Mutating a minibinder against a Saccharibacillus DinB family protein

The target is a DinB family protein from Saccharibacillus, possibly just one domain of it: MGEREQRLHEYGRWIETMRALERKRESFWDRALGEGKWTLREMVAHIVEWDCHFYGNAVKKTAEGQATTLKRQNVDLFNAKASAAGLMLSGAELASRAVAVRELLMRTVGGMPDETYQRIAVQPDGLTFQPESFLRDSIRHDRHHLEQLRTLGRL

The starting design is a 65-residue minibinder: MKFTDEELEKLRQIAAIVLTGAPGADENRKRLAALIHKIAAESGDDSASTAYDFLQWYKEWKKKQ

In silico complex, binder last:
């Protein structure tokens, strides 16, 4: 199995987790992942919103041979808006969206020619995007939050 | 202001149910989404930003209780 396919396998564990969480009661989704931390609802909403942002502005455009349209984000404000958006969705709806956008990301990154997967794109404003590092960094970020979730399950 | 007084009172009542997990929270989450989407469309803003703006108002309202 090649490096990209190994990473896509690990990246797809998010989907397995979301399918397992889909059946949890709303009260489980509103539990904090630790003292002073996000709730599960907020954590999933933030990953969904970042996944959507990167898909629409970078991954999809890269796969189609178009210039990326990433914008510098105030991370705290972006996350606060994602948390607000999460209030409008049930846990089941959030899980379903998390699966759908992650499947799009996986199919799109998996379908890229090797040259495209490894290419570093540079926007006129200096922002960069590379599918390979995006995938690697996303797995690391997911791993962090999945560890928080494992701890929640023992509380 | 993006919200009318009538919209804020309705959203406030809905949010109180959703945020506490009271009976009817699932139905009221749908009502929250529908009203926020309507207001966002009318104001030319996205739904996440509109929900965020409402929640900032809600936090201020709660301080006065």
């Amino acid at each position: 199995m090649g490096e990209r396919e190994q990473r896509l396998h690990e990246y797809g564990r998010w989907i397995e987790t979301m399918r397992a969480l889909e059946r949890k009661r709303e009260s489980f989704w509103d539990r904090a992942l630790g003292e002073g931390k996000w709730t599960l609802r907020e954590m999933v909403a933030h990953i969904v919103e970042w996944d959507c942002h990167f898909y629409g502005n970078a991954v999809k455009k890269t796969a189609e041979g178009q210039a990326t349209t990433l914008k510098r984000q105030n991370v705290d404000l972006f996350n606060a808006k994602a948390s607000a958006a999460g209030l409008m969705l049930s846990g089941a709806e959030l899980a379903s969206r998390a699966v759908a956008v992650r499947e799009l990301l996986m199919r799109t990154v998996g379908g890229m020619p090797d040259e495209t997967y490894q290419r570093i794109a540079v926007q006129p404003d200096g922002l960069t995007f590379q599918p390979e590092s995006f995938l690697r960094d996303s797995i690391r970020h997911d791993r962090h939050h999945l560890e928080q979730l494992r701890t929640l399950g023992r509380l | 202001m993006k919200f009318t007084d009538e919209e804020l009172e309705k959203l406030r009542q809905i949010a109180a149910i959703v945020l506490t997990g009271a009976p009817g929270a699932d139905e009221n989450r749908k009502r929250l989404a529908a009203l926020i989407h309507k207001i966002a469309a009318e104001s030319g803003d996205d739904s996440a930003s509109t929900a965020y703006d409402f929640l900032q108002w809600y936090k201020e309202w709660k301080k006065k209780q």

The site centers on a helical stretch of the target that presents Leu77, Ala80, Lys81, Ala84, Ala85, Gly86, Leu87 and Met88. Loop residues Leu89 and Ser90 follow, with the charged Glu26 and Arg41 nearby. Every structure and binding change here is a computer prediction, not an experimental observation.

Each mutant is made from, and compared with, the best design so far, the incumbent. Mutations are always in the binder.

1. Would you keep or drop p.Ile39Val with p.Ala51Met? Ile39 has no steady target contact, while Ala51, in helix 3, rests against the target's Ala84 and Met88. Keep it: predicted binding improves, and this becomes the incumbent. Met51 retains both contacts and also reaches the target's Leu87, while Val39 stays clear. Fuller hydrophobic packing is a plausible reason, though the mutations are not tested separately.

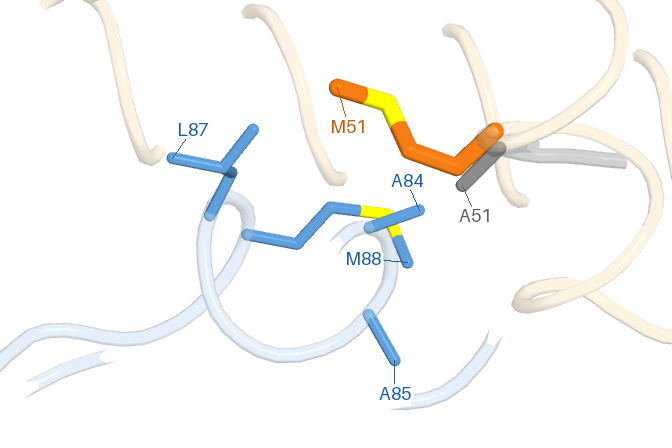
The p.Ala51Met mutation, old side chain gray and new one orange, with target Ala84, Ala85, Leu87 and Met88 in blue. Dashes in these pictures mark polar contacts in a single prediction; the text follows the consensus of the predictions, so the two can differ.

2. Do p.Leu19Ile, p.Arg29Gln, p.Ser47Lys and p.Leu55Val strengthen or weaken the complex? Leu19 and Leu55 lean on target Leu87, Leu55 also meets Ala84, and Ser47 grazes Met88. Arg29, in helix 2, lies against target Leu87, Met88 and Leu89, hydrogen-bonds to the Leu87 backbone and forms a salt bridge with Glu26, despite the like-charged Arg41 nearby. They weaken it greatly in the model, which finds no reliable pose. Losing Arg29's network may matter, but four simultaneous changes obscure the cause.

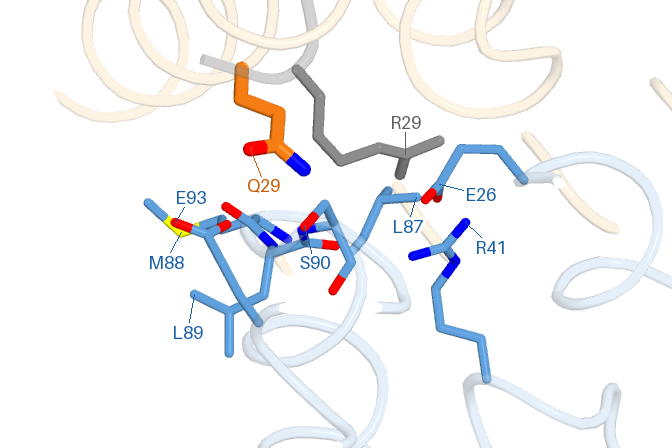
The p.Arg29Gln mutation near target Glu26, Arg41, Leu87, Met88 and Leu89.

3. Is combining p.Leu19Ala, p.Asp26Glu, p.Leu32Ala and p.Ala48Gln an improvement or a liability? Leu19 contacts target Leu87 and Leu32 brushes it; Asp26 sits near the target's like-charged Glu26, and Ala48 rests on its Lys81. It is a serious predicted liability, with no dependable pose. Trimming two leucines could loosen both the interface and the binder's core.

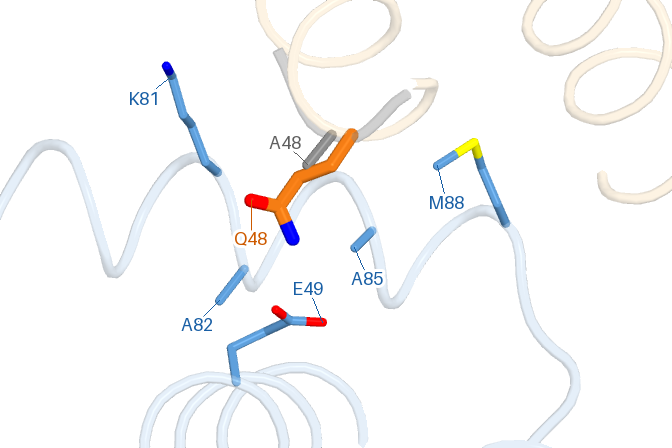
The p.Ala48Gln mutation near target Lys81, Ala85 and Met88.

4. Does p.Arg29Lys with p.Ala48Pro enhance binding? Arg29 holds target Glu26 and Leu87 through Leu89, and Ala48 touches target Lys81. No, predicted binding falls sharply, and the pose becomes uncertain. Lysine keeps the charge but lacks arginine's flat, hydrogen-bonding guanidinium group, while proline constrains the backbone. This mutant alone cannot separate the two effects.

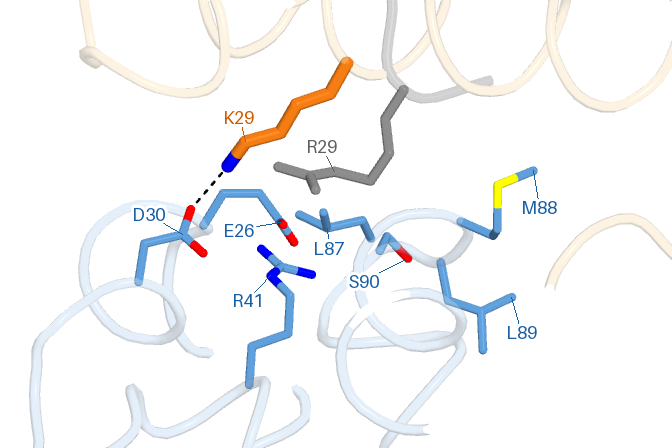
The p.Arg29Lys mutation near target Glu26, Arg41, Leu87, Met88 and Leu89.

5. What does p.Ile17Pro do to binding strength? Ile17, in helix 1, has no lasting contact with the target. Predicted strength increases, making this the incumbent. Pro17 also stays off the target, but binder Asp26 now lies against target Glu26, and Leu19 eases away from target Leu87. These contacts don't explain the gain; a shift in the binder's backbone might.

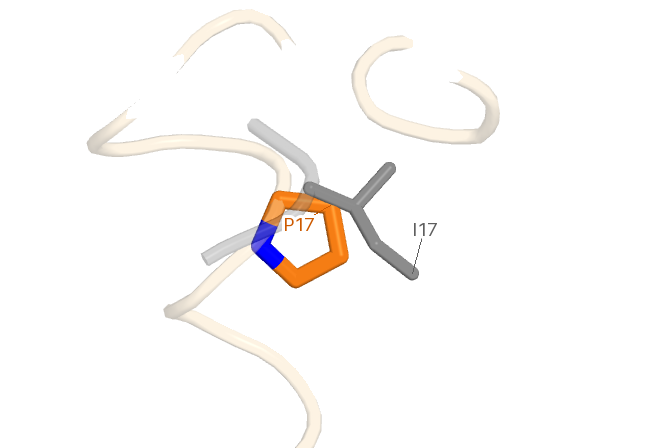
The p.Ile17Pro mutation, with no target residue close enough to draw.

6. Would you keep or drop p.Ala25Glu? Ala25, in helix 2, makes no steady target contact. Either way, predicted binding hardly shifts, so the incumbent stays. Glu25 approaches the target's acidic Glu26 and Asp30, while Arg29 regains its salt bridge to target Glu26 and Asp26 stops pressing on that residue. Repulsion and attraction may roughly cancel.

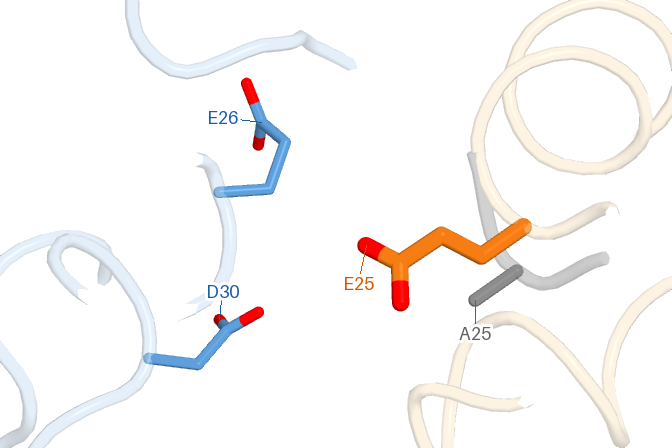
The p.Ala25Glu mutation beside target Glu26 and Asp30.

7. Does p.Arg29Leu strengthen or weaken the complex? In this incumbent, Arg29 sits near target Arg41, lies along Leu87, Met88 and Leu89, and hydrogen-bonds to the Leu87 backbone. It weakens the modelled complex severely, leaving no trustworthy pose. This single change shows that position 29 matters. Leucine removes a like-charge pairing, but probably cannot replace arginine's reach and hydrogen bonding.

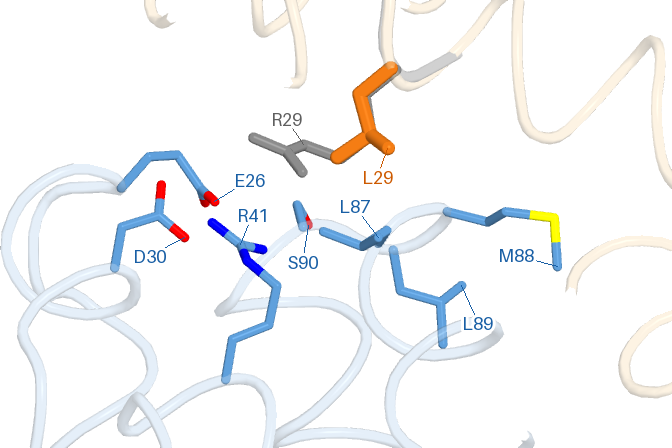
The p.Arg29Leu mutation overlaid on the incumbent's pose, near target Glu26, Arg41 and Leu87 through Leu89.

8. Is p.Arg29Tyr with p.Ala33Val an improvement or a liability? Arg29 grips target Leu87 through Leu89, and Ala33, a helical turn away, touches Met88. The pair is a major predicted liability, and no convincing pose emerges. A rigid ring may mimic arginine poorly, and branched valine could crowd Met88.

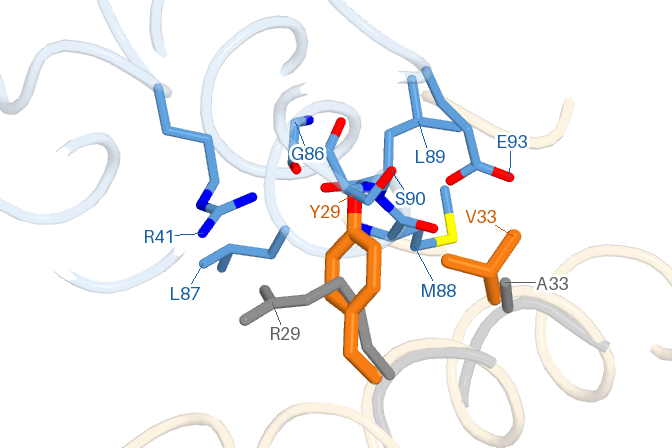
The p.Arg29Tyr and p.Ala33Val mutations overlaid on the incumbent's pose, near target Arg41, Leu87, Met88 and Leu89.

9. Do p.Leu19Ala, p.Arg29Tyr, p.Ala33Gly and p.Ser49Leu enhance binding? Leu19 skims target Leu87, Arg29 holds Leu87 through Leu89, Ala33 meets Met88, and Ser49 hydrogen-bonds to Lys81. No, predicted binding is far worse, without a reliable pose. Shrinking residue 33 does not rescue Tyr29 here, although the other changes, including the loss of serine's hydroxyl, confound the comparison.

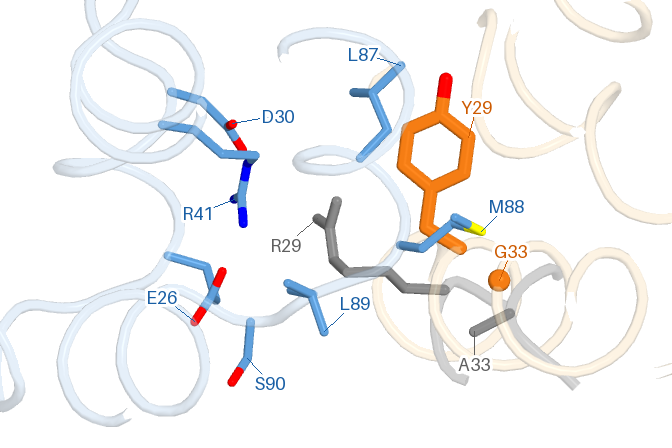
The p.Arg29Tyr and p.Ala33Gly mutations overlaid on the incumbent's pose, near target Glu26, Arg41 and Leu87 through Leu89.

10. How does p.Ala33Arg affect binding strength? Ala33's methyl group sits against target Met88. Predicted strength drops steeply. Arg33 touches target Met88 and Leu89 and hydrogen-bonds to the backbone of Leu87 and Leu89, while binder Asp26 loses its packing against target Glu26. But Arg33 also approaches target Arg41, already close to Arg29. Crowded positive charge may outweigh the added contacts.

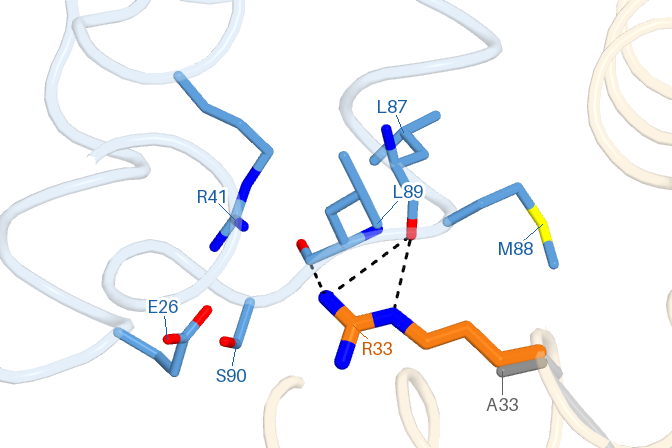
The p.Ala33Arg mutation, with the old binder overlaid on the new pose, near target Arg41, Leu87, Met88 and Leu89.

11. Would you keep or drop p.Val18Glu with p.Asp26Leu? Val18 just reaches target Leu87, and Asp26 presses against the like-charged target Glu26. Drop it: predicted binding suffers badly. Glu18 still only grazes Leu87, and Leu26 settles against target Ser90. A charge beside a hydrophobic residue could be costly, as could a bulky leucine at this polar edge.

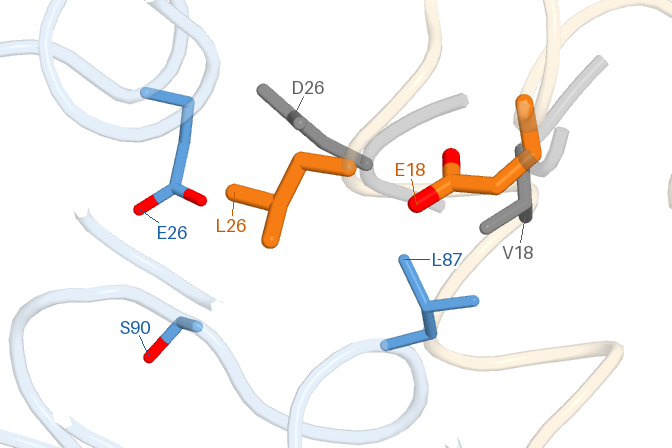
The p.Asp26Leu and p.Val18Glu mutations near target Glu26, Leu87 and Ser90.

12. Do p.Asp26Gln, p.Ile36Lys, p.Ala48Pro and p.Met51Phe strengthen or weaken the complex? On the target, Asp26 meets Glu26, Ile36 meets Met88, Ala48 meets Lys81, and Met51 spans Ala84, Leu87 and Met88. They are predicted to weaken it greatly, and the model cannot place the binder with confidence. Lysine brings charge to a hydrophobic patch, and phenylalanine is less pliable than methionine, but neither can be singled out.

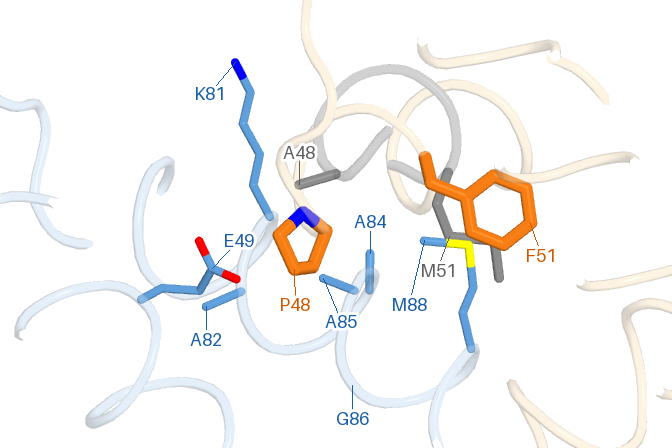
The p.Met51Phe and p.Ala48Pro mutations overlaid on the incumbent's pose, near target Lys81, Ala84, Ala85 and Met88.

13. Is p.Arg29Thr with p.Tyr52Ile an improvement or a liability? Arg29 engages target Leu87 through Leu89, while Tyr52, in helix 3, covers Leu77, Ala80 and Lys81. It is a large predicted liability, with no credible pose. Two shorter, branched side chains probably loosen both ends of the interface, though Tyr52's own share is unknown.

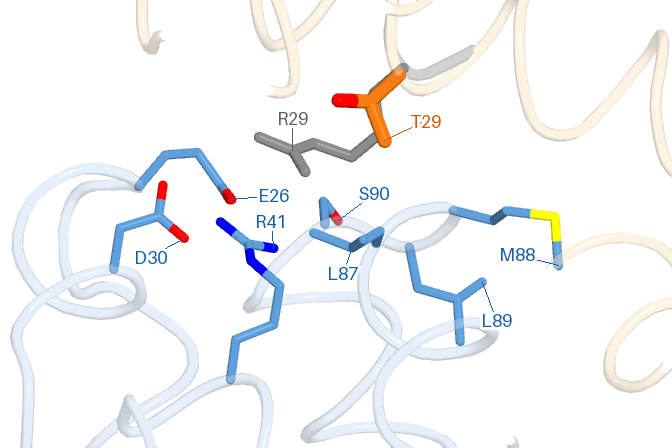
The p.Arg29Thr mutation overlaid on the incumbent's pose, near target Glu26, Arg41 and Leu87 through Leu89.

14. Do p.Asp5Glu, p.Ala16Glu, p.Asp26Ser and p.His37Gln enhance binding? Of the original residues, only Asp26 steadily touches the target, at Glu26. No, predicted binding is essentially unaltered, and the incumbent stands. Ser26 only brushes target Glu26, and the other three stay clear. Aspartate seems dispensable here, although removing its charge brings no evident gain in this combination.

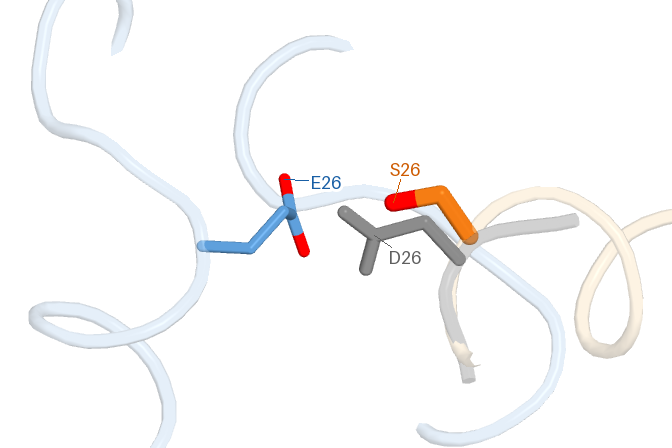
The p.Asp26Ser mutation beside target Glu26.

15. What is the impact of p.Ala48Pro alone? Ala48 rests on target Lys81. Predicted strength is about the same, so the incumbent remains. Pro48 keeps that contact and adds target Ala85. Proline is often tolerated near the start of a helix, as it appears to be here. That points to the accompanying mutations in mutants 4 and 12, and so to Lys29 in mutant 4, albeit on an earlier background.

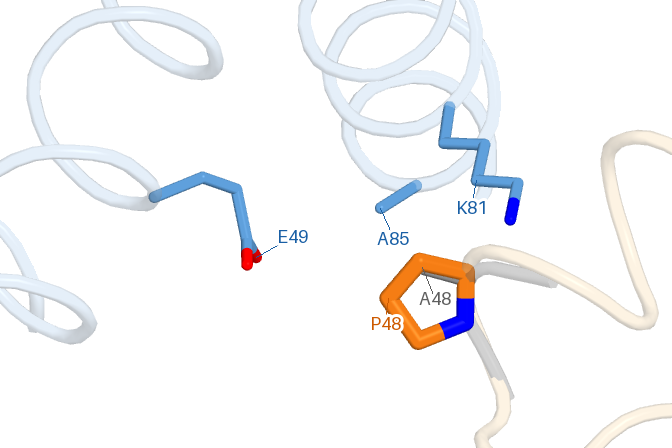
The p.Ala48Pro mutation near target Glu49, Lys81 and Ala85.

16. Would you keep or drop p.Leu19Gln with p.Met51Ala? Leu19 lightly touches target Leu87, and Met51 covers Ala84, Leu87 and Met88. Drop it: predicted binding is much poorer. Gln19 still grazes Leu87, but Ala51 no longer reaches it, and Ala48 loses target Lys81. Binder Val18 and Leu32 close in on Leu87 and Arg29 bridges to target Glu26, evidently without compensating. This echoes mutant 1 in favoring Met51, though polar Gln19 may share the blame.

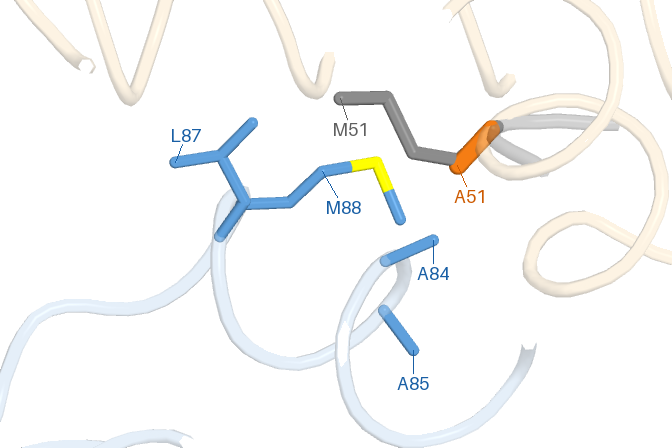
The p.Met51Ala mutation near target Ala84, Ala85, Leu87 and Met88.

17. Do p.Asp5Glu, p.Ile14Tyr, p.Ala25Glu and p.Asp26Gly strengthen or weaken the complex? Asp26 lies against the like-charged target Glu26; the other three have no steady contact. They strengthen it in the prediction, and this mutant takes over. Gly26, Glu5 and Tyr14 stay off the target, while Glu25 sits near its Glu26. Arg29 recovers the salt bridge to that glutamate, and Leu19 settles back onto target Leu87. Glycine may make room for the bridge, but the bridge also appears in mutants 6 and 16, so it cannot explain the gain alone.

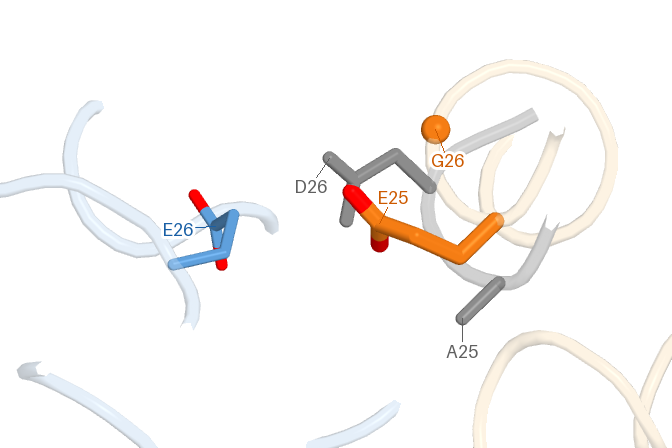
The p.Asp26Gly and p.Ala25Glu mutations beside target Glu26.

That mutant is the best overall, with a confidently modelled interface and far better predicted binding than the start. It carries p.Asp5Glu, p.Ile14Tyr, p.Ile17Pro, p.Ala25Glu, p.Asp26Gly, p.Ile39Val and p.Ala51Met: MKFTEEELEKLRQYAAPVLTGAPGEGENRKRLAALIHKVAAESGDDSASTMYDFLQWYKEWKKKQ

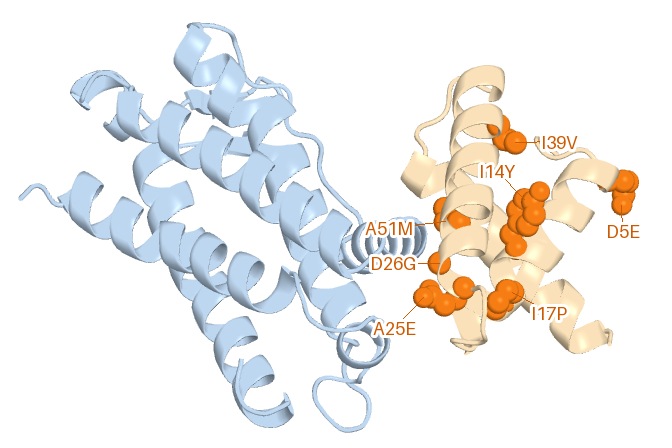
The final complex, target pale blue and binder pale orange, with side chains that differ from the start as orange spheres.

So what does this target want? The predictions favor arginine at binder position 29, lying along target Leu87 through Leu89, hydrogen-bonding to the Leu87 backbone and able to pair with Glu26. Every mutant replacing it loses a reliable pose. They also favor hydrophobic cover for target Ala84, Leu87 and Met88, supplied by a flexible Met51, a small Ala33, and Leu19, Ile36 and Leu55. Binder Tyr52 covers target Leu77, Ala80 and Lys81, Ser49 hydrogen-bonds to Lys81, and position 48 accepts alanine or proline. Proline is favored at 17, away from the target, and glycine or serine is tolerated at 26.

The clearest things to avoid are replacing Arg29 and adding a second arginine at 33, near target Arg41. The predictions also discourage shrinking the hydrophobic side chains or putting polar ones around target Leu87 and Met88, though that evidence comes only from combined mutations.